Designing a nanobody against Group-specific protein

A phenylalanine on one strand of Group-specific protein offers its ring to a binder, amid hydrophobic side chains fringed by charged and polar ones. This is the site occupied by the starting design, a nanobody of 113 residues. Structures and binding effects alike come from a computer model's assessment of the interface, not from measurement.

Target sequence: MFKKIGVITLLFFLLSTNAFANTNKQIEVFDCKKEMVVQKQSLDSAIQKEAVQYAKSITGPFKNLNVVPKDGHMIKIPLSKPVPITNQWLHTTIDEVLILLPLNEKPYIMLYDDENNPHFYYVKGDPKGLLKQMNVKIN

Starting nanobody: QVQLQESGGGLVQAGGSLRLSCAASGNIRSFFLMGWYRQAPGKEREFVAAIFRFGSTRYADSVKGRFTISRDNAKNTVYLQMNSLKPEDTAVYYCASITGPYWGQGTQVTVSS

Here is the predicted structure of the unmutated complex.
Amino acid sequence: MFKKIGVITLLFFLLSTNAFANTNKQIEVFDCKKEMVVQKQSLDSAIQKEAVQYAKSITGPFKNLNVVPKDGHMIKIPLSKPVPITNQWLHTTIDEVLILLPLNEKPYIMLYDDENNPHFYYVKGDPKGLLKQMNVKIN
Amino acid sequence: QVQLQESGGGLVQAGGSLRLSCAASGNIRSFFLMGWYRQAPGKEREFVAAIFRFGSTRYADSVKGRFTISRDNAKNTVYLQMNSLKPEDTAVYYCASITGPYWGQGTQVTVSS
């Protein structure tokens, strides 16, 4: 009985490794209210450049304990090459920018440092425009 | 109030496998970004893997291809499947709610050569 459980678990892992073995990084848009990814797309140099500009425009730390919006969107933007960030809060390299776009609230970002610790920050500019640029349905 | 309870640690020979579980209870918004960290004696706690509620994952380079993080949102449980274990994987493994932050009490994994 228990010996067969190990075999079944291994087979499920082997079948699912195709998705994990995906070598192409993707931009993903998550709808917070639906709690699902609503859009995926290939990396785009213009979108990456814009994400890096936001990561370099930090205005201050996001201090609320509730870092995940109830409503709105999140955009995961992997970077094809690591980018250095140096300011009064961070001295690290980043390889991904998560943009958090709460409904009717100030946008913010999350960055992983080179030790994979997450940091949340407010930024300059209007990251909400990325949803339009990516043709994400809003509502 | 958030509680995290790890299980599945133990002693295993090199090359073997273990599956860690982290049962979470409390405010569901605290579980959007869950992860595993580990701490070996005399070393700093280090990141192992993270998973968003929507399924996106991130791994430390040292475990890519060997470890798989997954979650069952209906059970509020996060899993770490650890394959091809090495003696350097020996550590206390901590489940974390990264959005909290909240930490579990840890579960010992010992990999013997």

Residues are numbered sequentially along each chain, not by an antibody scheme. That central residue is the target's Phe30, met by binder Phe32 and Phe54. Of the binder's three recognition loops, CDR1 reaches target Val68 and Lys70, CDR2 spans from Glu35 to Asp95, and CDR3 rests near Val67 and Pro118. Each variant changes the binder and is compared with the reference, the best design so far.

1. Changing arginine 29 to glutamate, phenylalanine 52 to serine and phenylalanine 54 to leucine is predicted to be damaging. In the reference, Arg29 in CDR1 hydrogen-bonds to the backbone of target Val68 and lies along Lys70. In CDR2, Phe52 touches target Leu98, while Phe54 covers Phe30 and Val37. The variant has no reliable placement, so its contacts cannot be read, and no single change can be blamed.

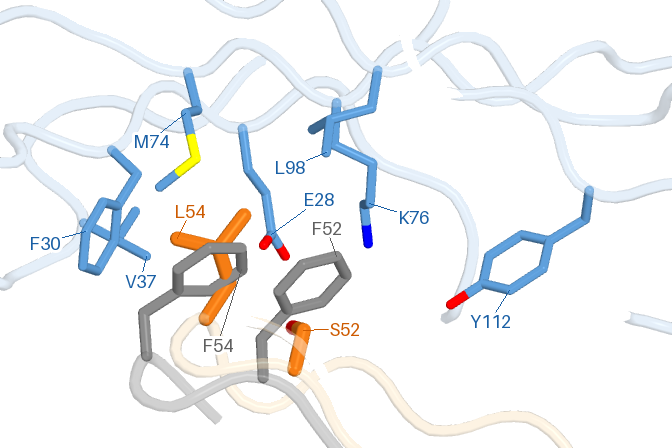
Phenylalanine 54 to leucine and phenylalanine 52 to serine, with old side chains gray, new ones orange and target residues, including Phe30, Val37 and Leu98, blue. Here and below, any dashes link polar atoms that lie close in one sampled model; the text goes by what most predictions agree on, which may be fewer bonds.

2. Phenylalanine 54 to valine, on its own, is predicted to be damaging. The model no longer settles on a binding arrangement. Valine is hydrophobic but short, and probably cannot replace the ring's broad contact with target Phe30 and Val37.

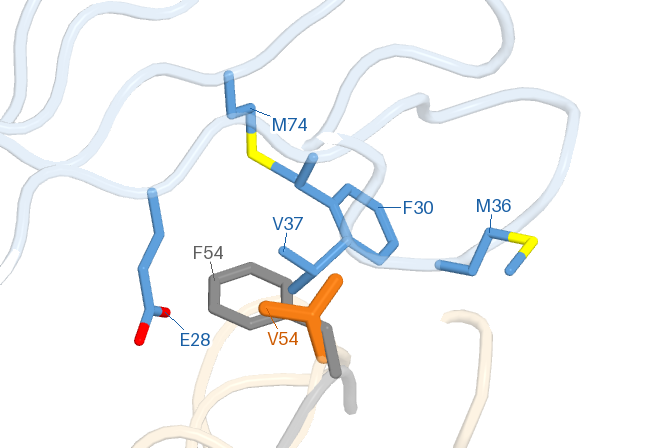
Phenylalanine 54 to valine near target Phe30, Val37 and Met74, with the variant laid onto the reference pose.

3. For serine 56 to glutamate, the predicted effect is damaging. This CDR2 serine hydrogen-bonds to target Lys76. A glutamate might seem a natural partner for lysine, yet the complex becomes uncertain. The longer side chain may not fit, or may be repelled by nearby target Glu28 and Glu96.

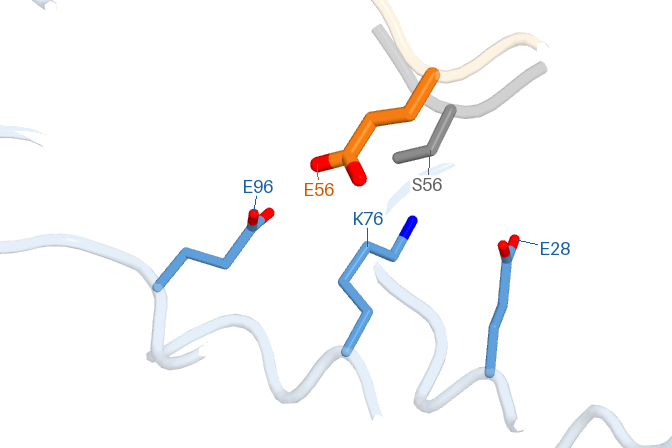
Serine 56 to glutamate beside target Glu28, Lys76 and Glu96.

4. Phenylalanine 54 to threonine is predicted to be damaging. No dependable pose emerges. Threonine resembles valine in size and adds a hydroxyl, so it too seems a poor cover for target Phe30 and Val37.

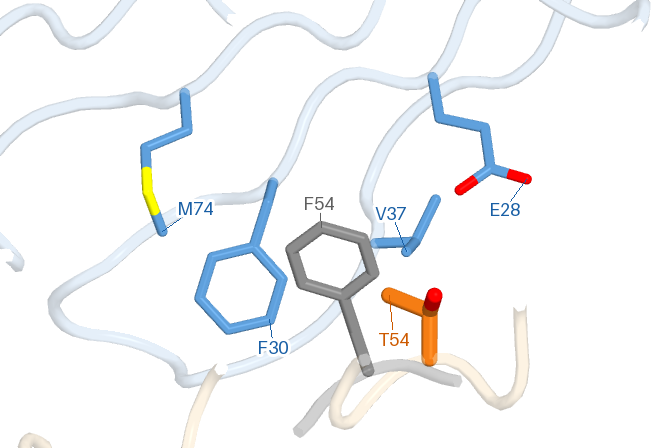
Phenylalanine 54 to threonine near target Phe30, Val37 and Met74.

5. Serine 56 to histidine, arginine 58 to tyrosine and tyrosine 59 to glutamate, all in CDR2, are together predicted to be damaging. The reference's Arg58 forms a salt bridge with target Asp95, lies against Tyr112 and hydrogen-bonds to Asn116. Tyrosine cannot supply that positive charge, and histidine is much bulkier than the serine that meets target Lys76. Binder Tyr59 has no consistent partner to lose. The variant cannot be placed with confidence, and the causes remain entangled.

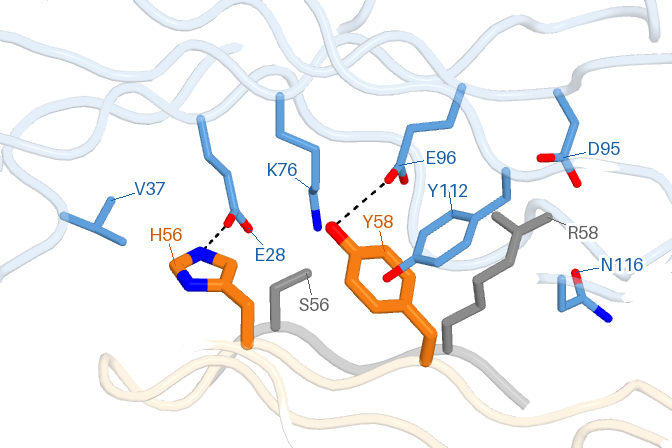
Arginine 58 to tyrosine and serine 56 to histidine near target Lys76, Asp95, Tyr112 and Asn116.

6. The combination of phenylalanine 32 to tyrosine, phenylalanine 54 to tyrosine and tyrosine 59 to tryptophan is predicted to be damaging. In the reference, Phe32 of CDR1 nestles against target Phe30, Val68 and Met74, and Phe54 shares Phe30. The variant's position is unresolved. Burying hydroxyls on this greasy surface could be costly, although the tryptophan may also contribute.

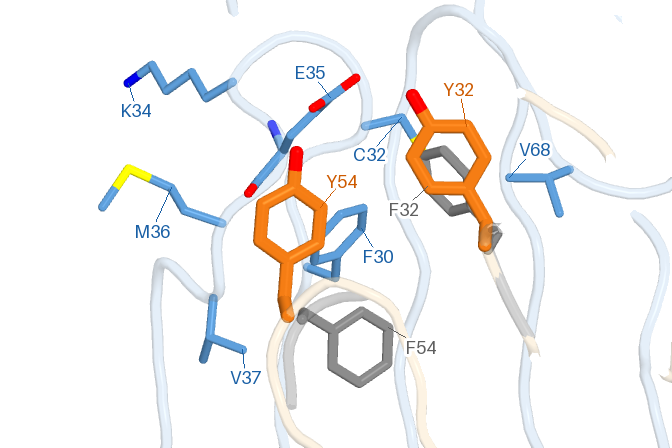
Phenylalanine 32 to tyrosine and phenylalanine 54 to tyrosine around target Phe30, Val37 and Val68, with the variant laid onto the reference pose.

7. Leucine 33 to methionine, phenylalanine 52 to leucine and phenylalanine 54 to lysine are predicted to be tolerated, performing about as well as the reference. The binder, however, adopts a different pose. Leu33 in CDR1 only grazed target Met110 and Tyr112, whereas Met33 rests against Val67, Pro118 and Phe120. Binder Leu52 has no steady partner, and Lys54 leaves target Phe30 and Val37 for a salt bridge with Glu115. This does not show that lysine suits the ring's original site. The starting design remains the reference.

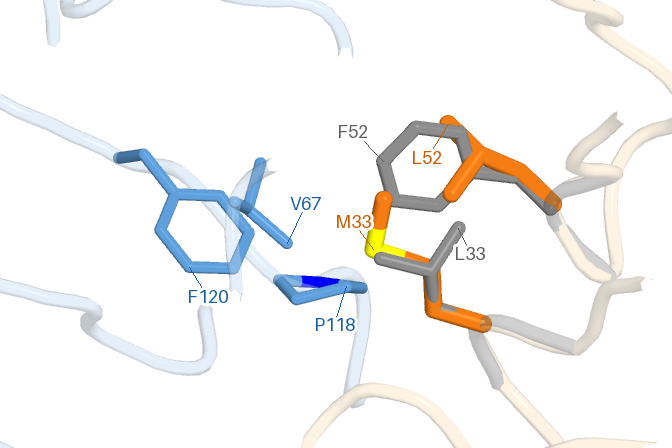
Leucine 33 to methionine and phenylalanine 52 to leucine, with target Val67, Pro118 and Phe120 and the old binder laid onto the new pose.

8. With leucine 33 to methionine, arginine 58 to methionine and tyrosine 59 to lysine, the result is predicted to be damaging. No trustworthy complex is found. Met33 appeared in a tolerated variant, so suspicion leans toward position 58, where methionine cannot form a salt bridge with target Asp95. The change at 59 cannot be excluded.

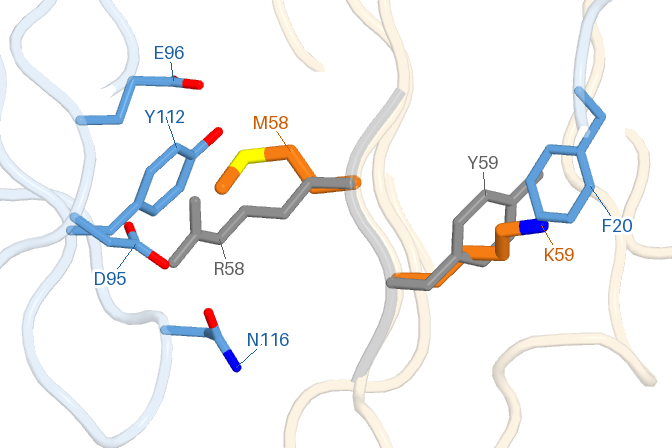
Arginine 58 to methionine and tyrosine 59 to lysine near target Asp95, Tyr112 and Asn116, with the variant laid onto the reference pose.

9. Arginine 29 to aspartate, phenylalanine 52 to asparagine and arginine 58 to lysine are jointly predicted to be damaging. The model cannot position this variant reliably. Lysine keeps the charge but lacks arginine's flat, branched tip, which may be needed to engage target Asp95, Tyr112 and Asn116 at once. The side chains that met target Val68 and Leu98 also change, so this explanation is tentative.

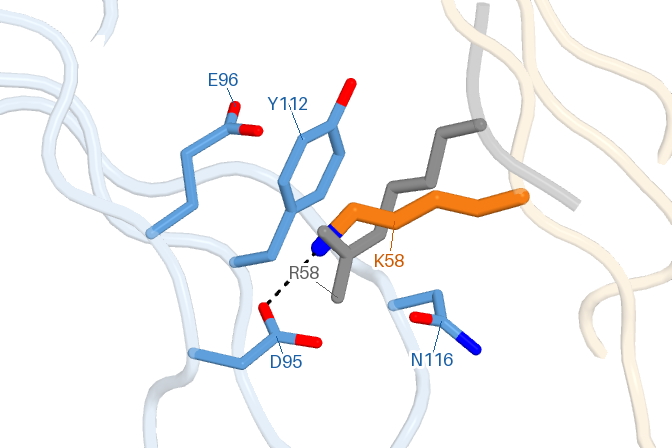
Arginine 58 to lysine among target Asp95, Glu96, Tyr112 and Asn116.

10. Arginine 58 to tryptophan is predicted to be damaging. Here a change at 58 alone is enough to leave the pose uncertain. Tryptophan could in principle stack on target Tyr112, but it is bulky and cannot balance the charge of Asp95. All the replacements tried here fit the inference that both arginine's shape and its charge matter.

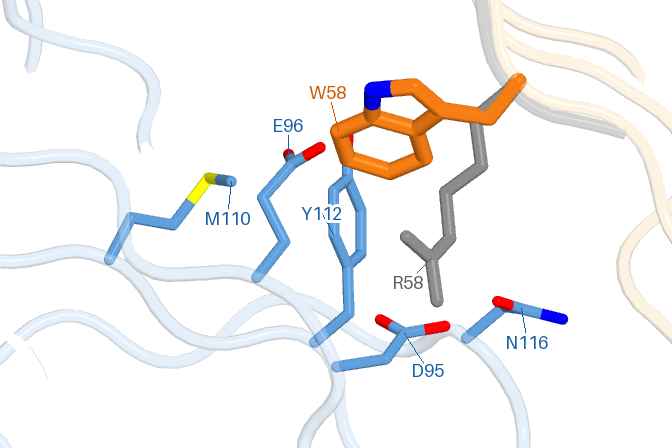
Arginine 58 to tryptophan near target Asp95, Tyr112 and Asn116, with the variant laid onto the reference pose.

11. Arginine 29 to glutamate, by itself, is predicted to be advantageous. The hydrogen bond to target Val68 and the contact with Lys70 disappear, and Glu29 merely brushes Asn66. Elsewhere, binder Leu33 gains contact with target Pro118, and binder Phe54 with Met74. Removing a positive charge beside target Lys70 may let the binder settle better, though the glutamate's own contacts do not explain the gain. The first variant's setback therefore probably involved its other changes. This design becomes the reference, and Glu29 is carried forward.

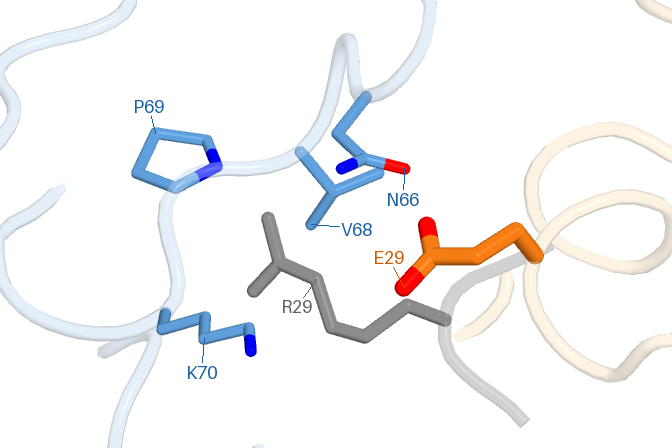
Arginine 29 to glutamate beside target Asn66, Val68 and Lys70.

12. Threonine 99 to isoleucine is predicted to be tolerated, with essentially no change. In the current reference, this CDR3 threonine has no lasting target contact. Isoleucine reaches target Val67 and Phe120, and binder Phe54 also picks up Glu35. These added contacts bring no evident predicted benefit, so Thr99 stays.

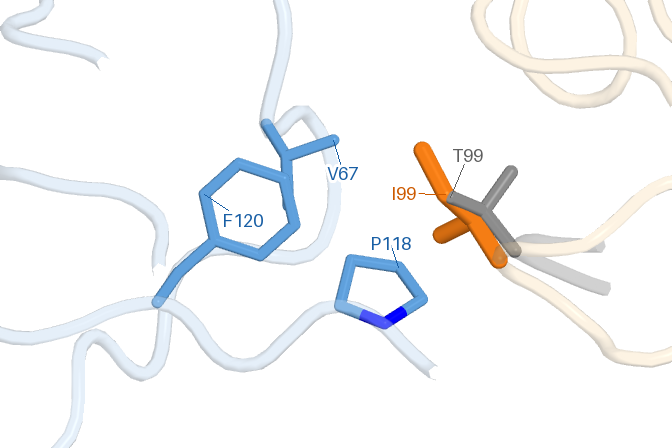
Threonine 99 to isoleucine near target Val67, Pro118 and Phe120.

13. Isoleucine 28 to phenylalanine, leucine 33 to phenylalanine and phenylalanine 52 to serine are predicted to be strongly advantageous. The pose shifts. In CDR1, Ile28 had no steady partner, but Phe28 lies against target Phe30, Cys32 and Glu35. Position 33 moves from target Tyr112 and Pro118 to Val68, Leu98 and Met110. The last two were the partners of binder Phe52, and Ser52 makes no regular contact, so the smaller residue may leave room for the new ring. Binder Glu29 now meets target Val68 and Lys70, and binder Phe32 regains contact with Phe30. No change can take the credit alone, and all three pass into the new reference.

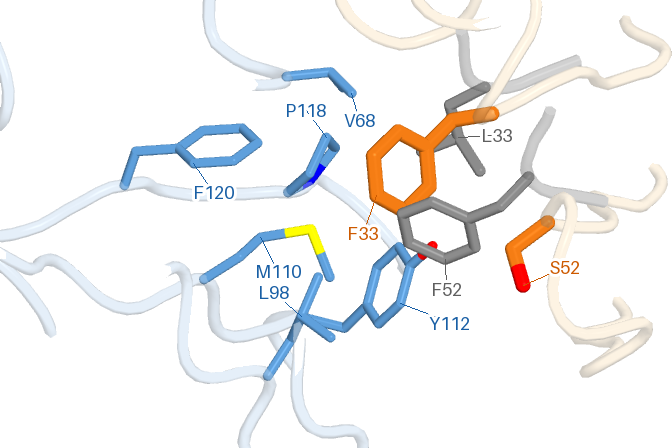
Leucine 33 to phenylalanine and phenylalanine 52 to serine near target Val68, Leu98 and Met110.

14. In this background, phenylalanine 54 to threonine is predicted to be severely damaging. The reference's Phe54 is enclosed by target Glu28, Phe30, Val37, Met74, Lys76 and Leu98, and its backbone hydrogen-bonds to Thr23. With threonine, the model finds no convincing fit, probably because so small a residue leaves this pocket largely empty.

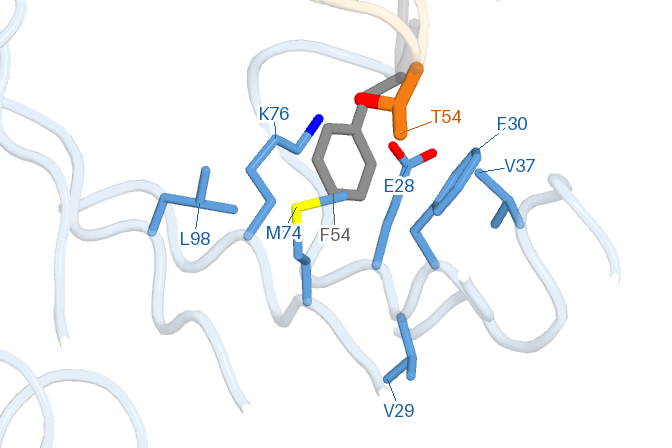
Phenylalanine 54 to threonine among target Phe30, Val37, Met74 and Leu98, with the variant laid onto the reference pose.

15. Together, phenylalanine 32 to alanine, phenylalanine 54 to arginine and glycine 55 to asparagine are predicted to be severely damaging. Alanine removes the ring that meets target Phe30, Val68 and Met74, while arginine brings charge to a largely hydrophobic pocket. Asparagine may constrain CDR2 where glycine only skims target Thr23 and Asn24. No reliable pose remains, and the effects cannot be separated.

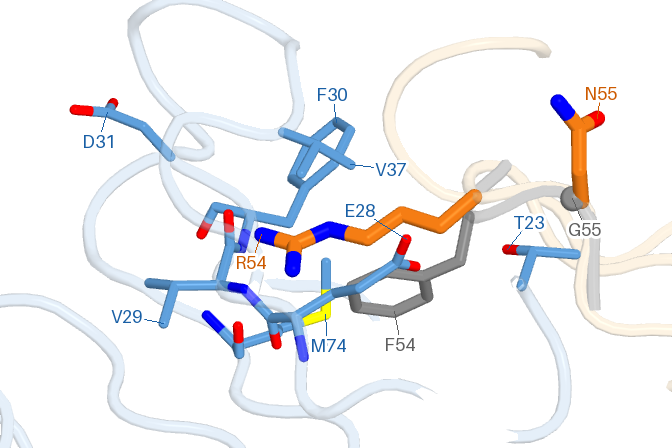
Phenylalanine 54 to arginine and glycine 55 to asparagine near target Thr23, Phe30, Val37 and Met74, with the variant laid onto the reference pose.

The best design overall is variant 13, which carries isoleucine 28 to phenylalanine, arginine 29 to glutamate, leucine 33 to phenylalanine and phenylalanine 52 to serine. It is predicted to be far better than the start, with a confidently modelled interface.

Final nanobody: QVQLQESGGGLVQAGGSLRLSCAASGNFESFFFMGWYRQAPGKEREFVAAISRFGSTRYADSVKGRFTISRDNAKNTVYLQMNSLKPEDTAVYYCASITGPYWGQGTQVTVSS

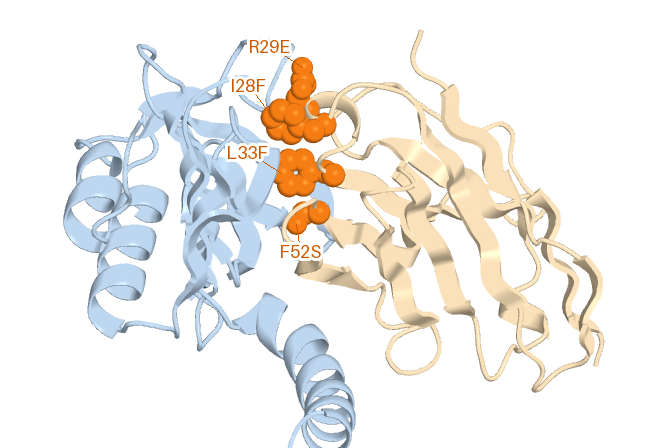
The final complex, with the target pale blue, the binder pale orange and side chains that differ from the start as orange spheres.

The predictions favor a binder that covers the target's hydrophobic patch of Phe30, Val37, Val68, Met74, Leu98 and Met110 with phenylalanines at 28, 32, 33 and 54, accompanied by a small serine at 52. Evidence is most direct for Phe54, while the residues at 28, 33 and 52 are supported only as a set. Around this core, they favor Arg58 facing target Asp95, Tyr112 and Asn116, Ser56 hydrogen-bonding to target Lys76, and glutamate over arginine at 29, near target Lys70. Extra hydrophobic bulk at binder position 99 appears unnecessary. In this pose, the predictions argue against shrinking or charging position 54, putting glutamate at 56, or replacing the arginine at 58.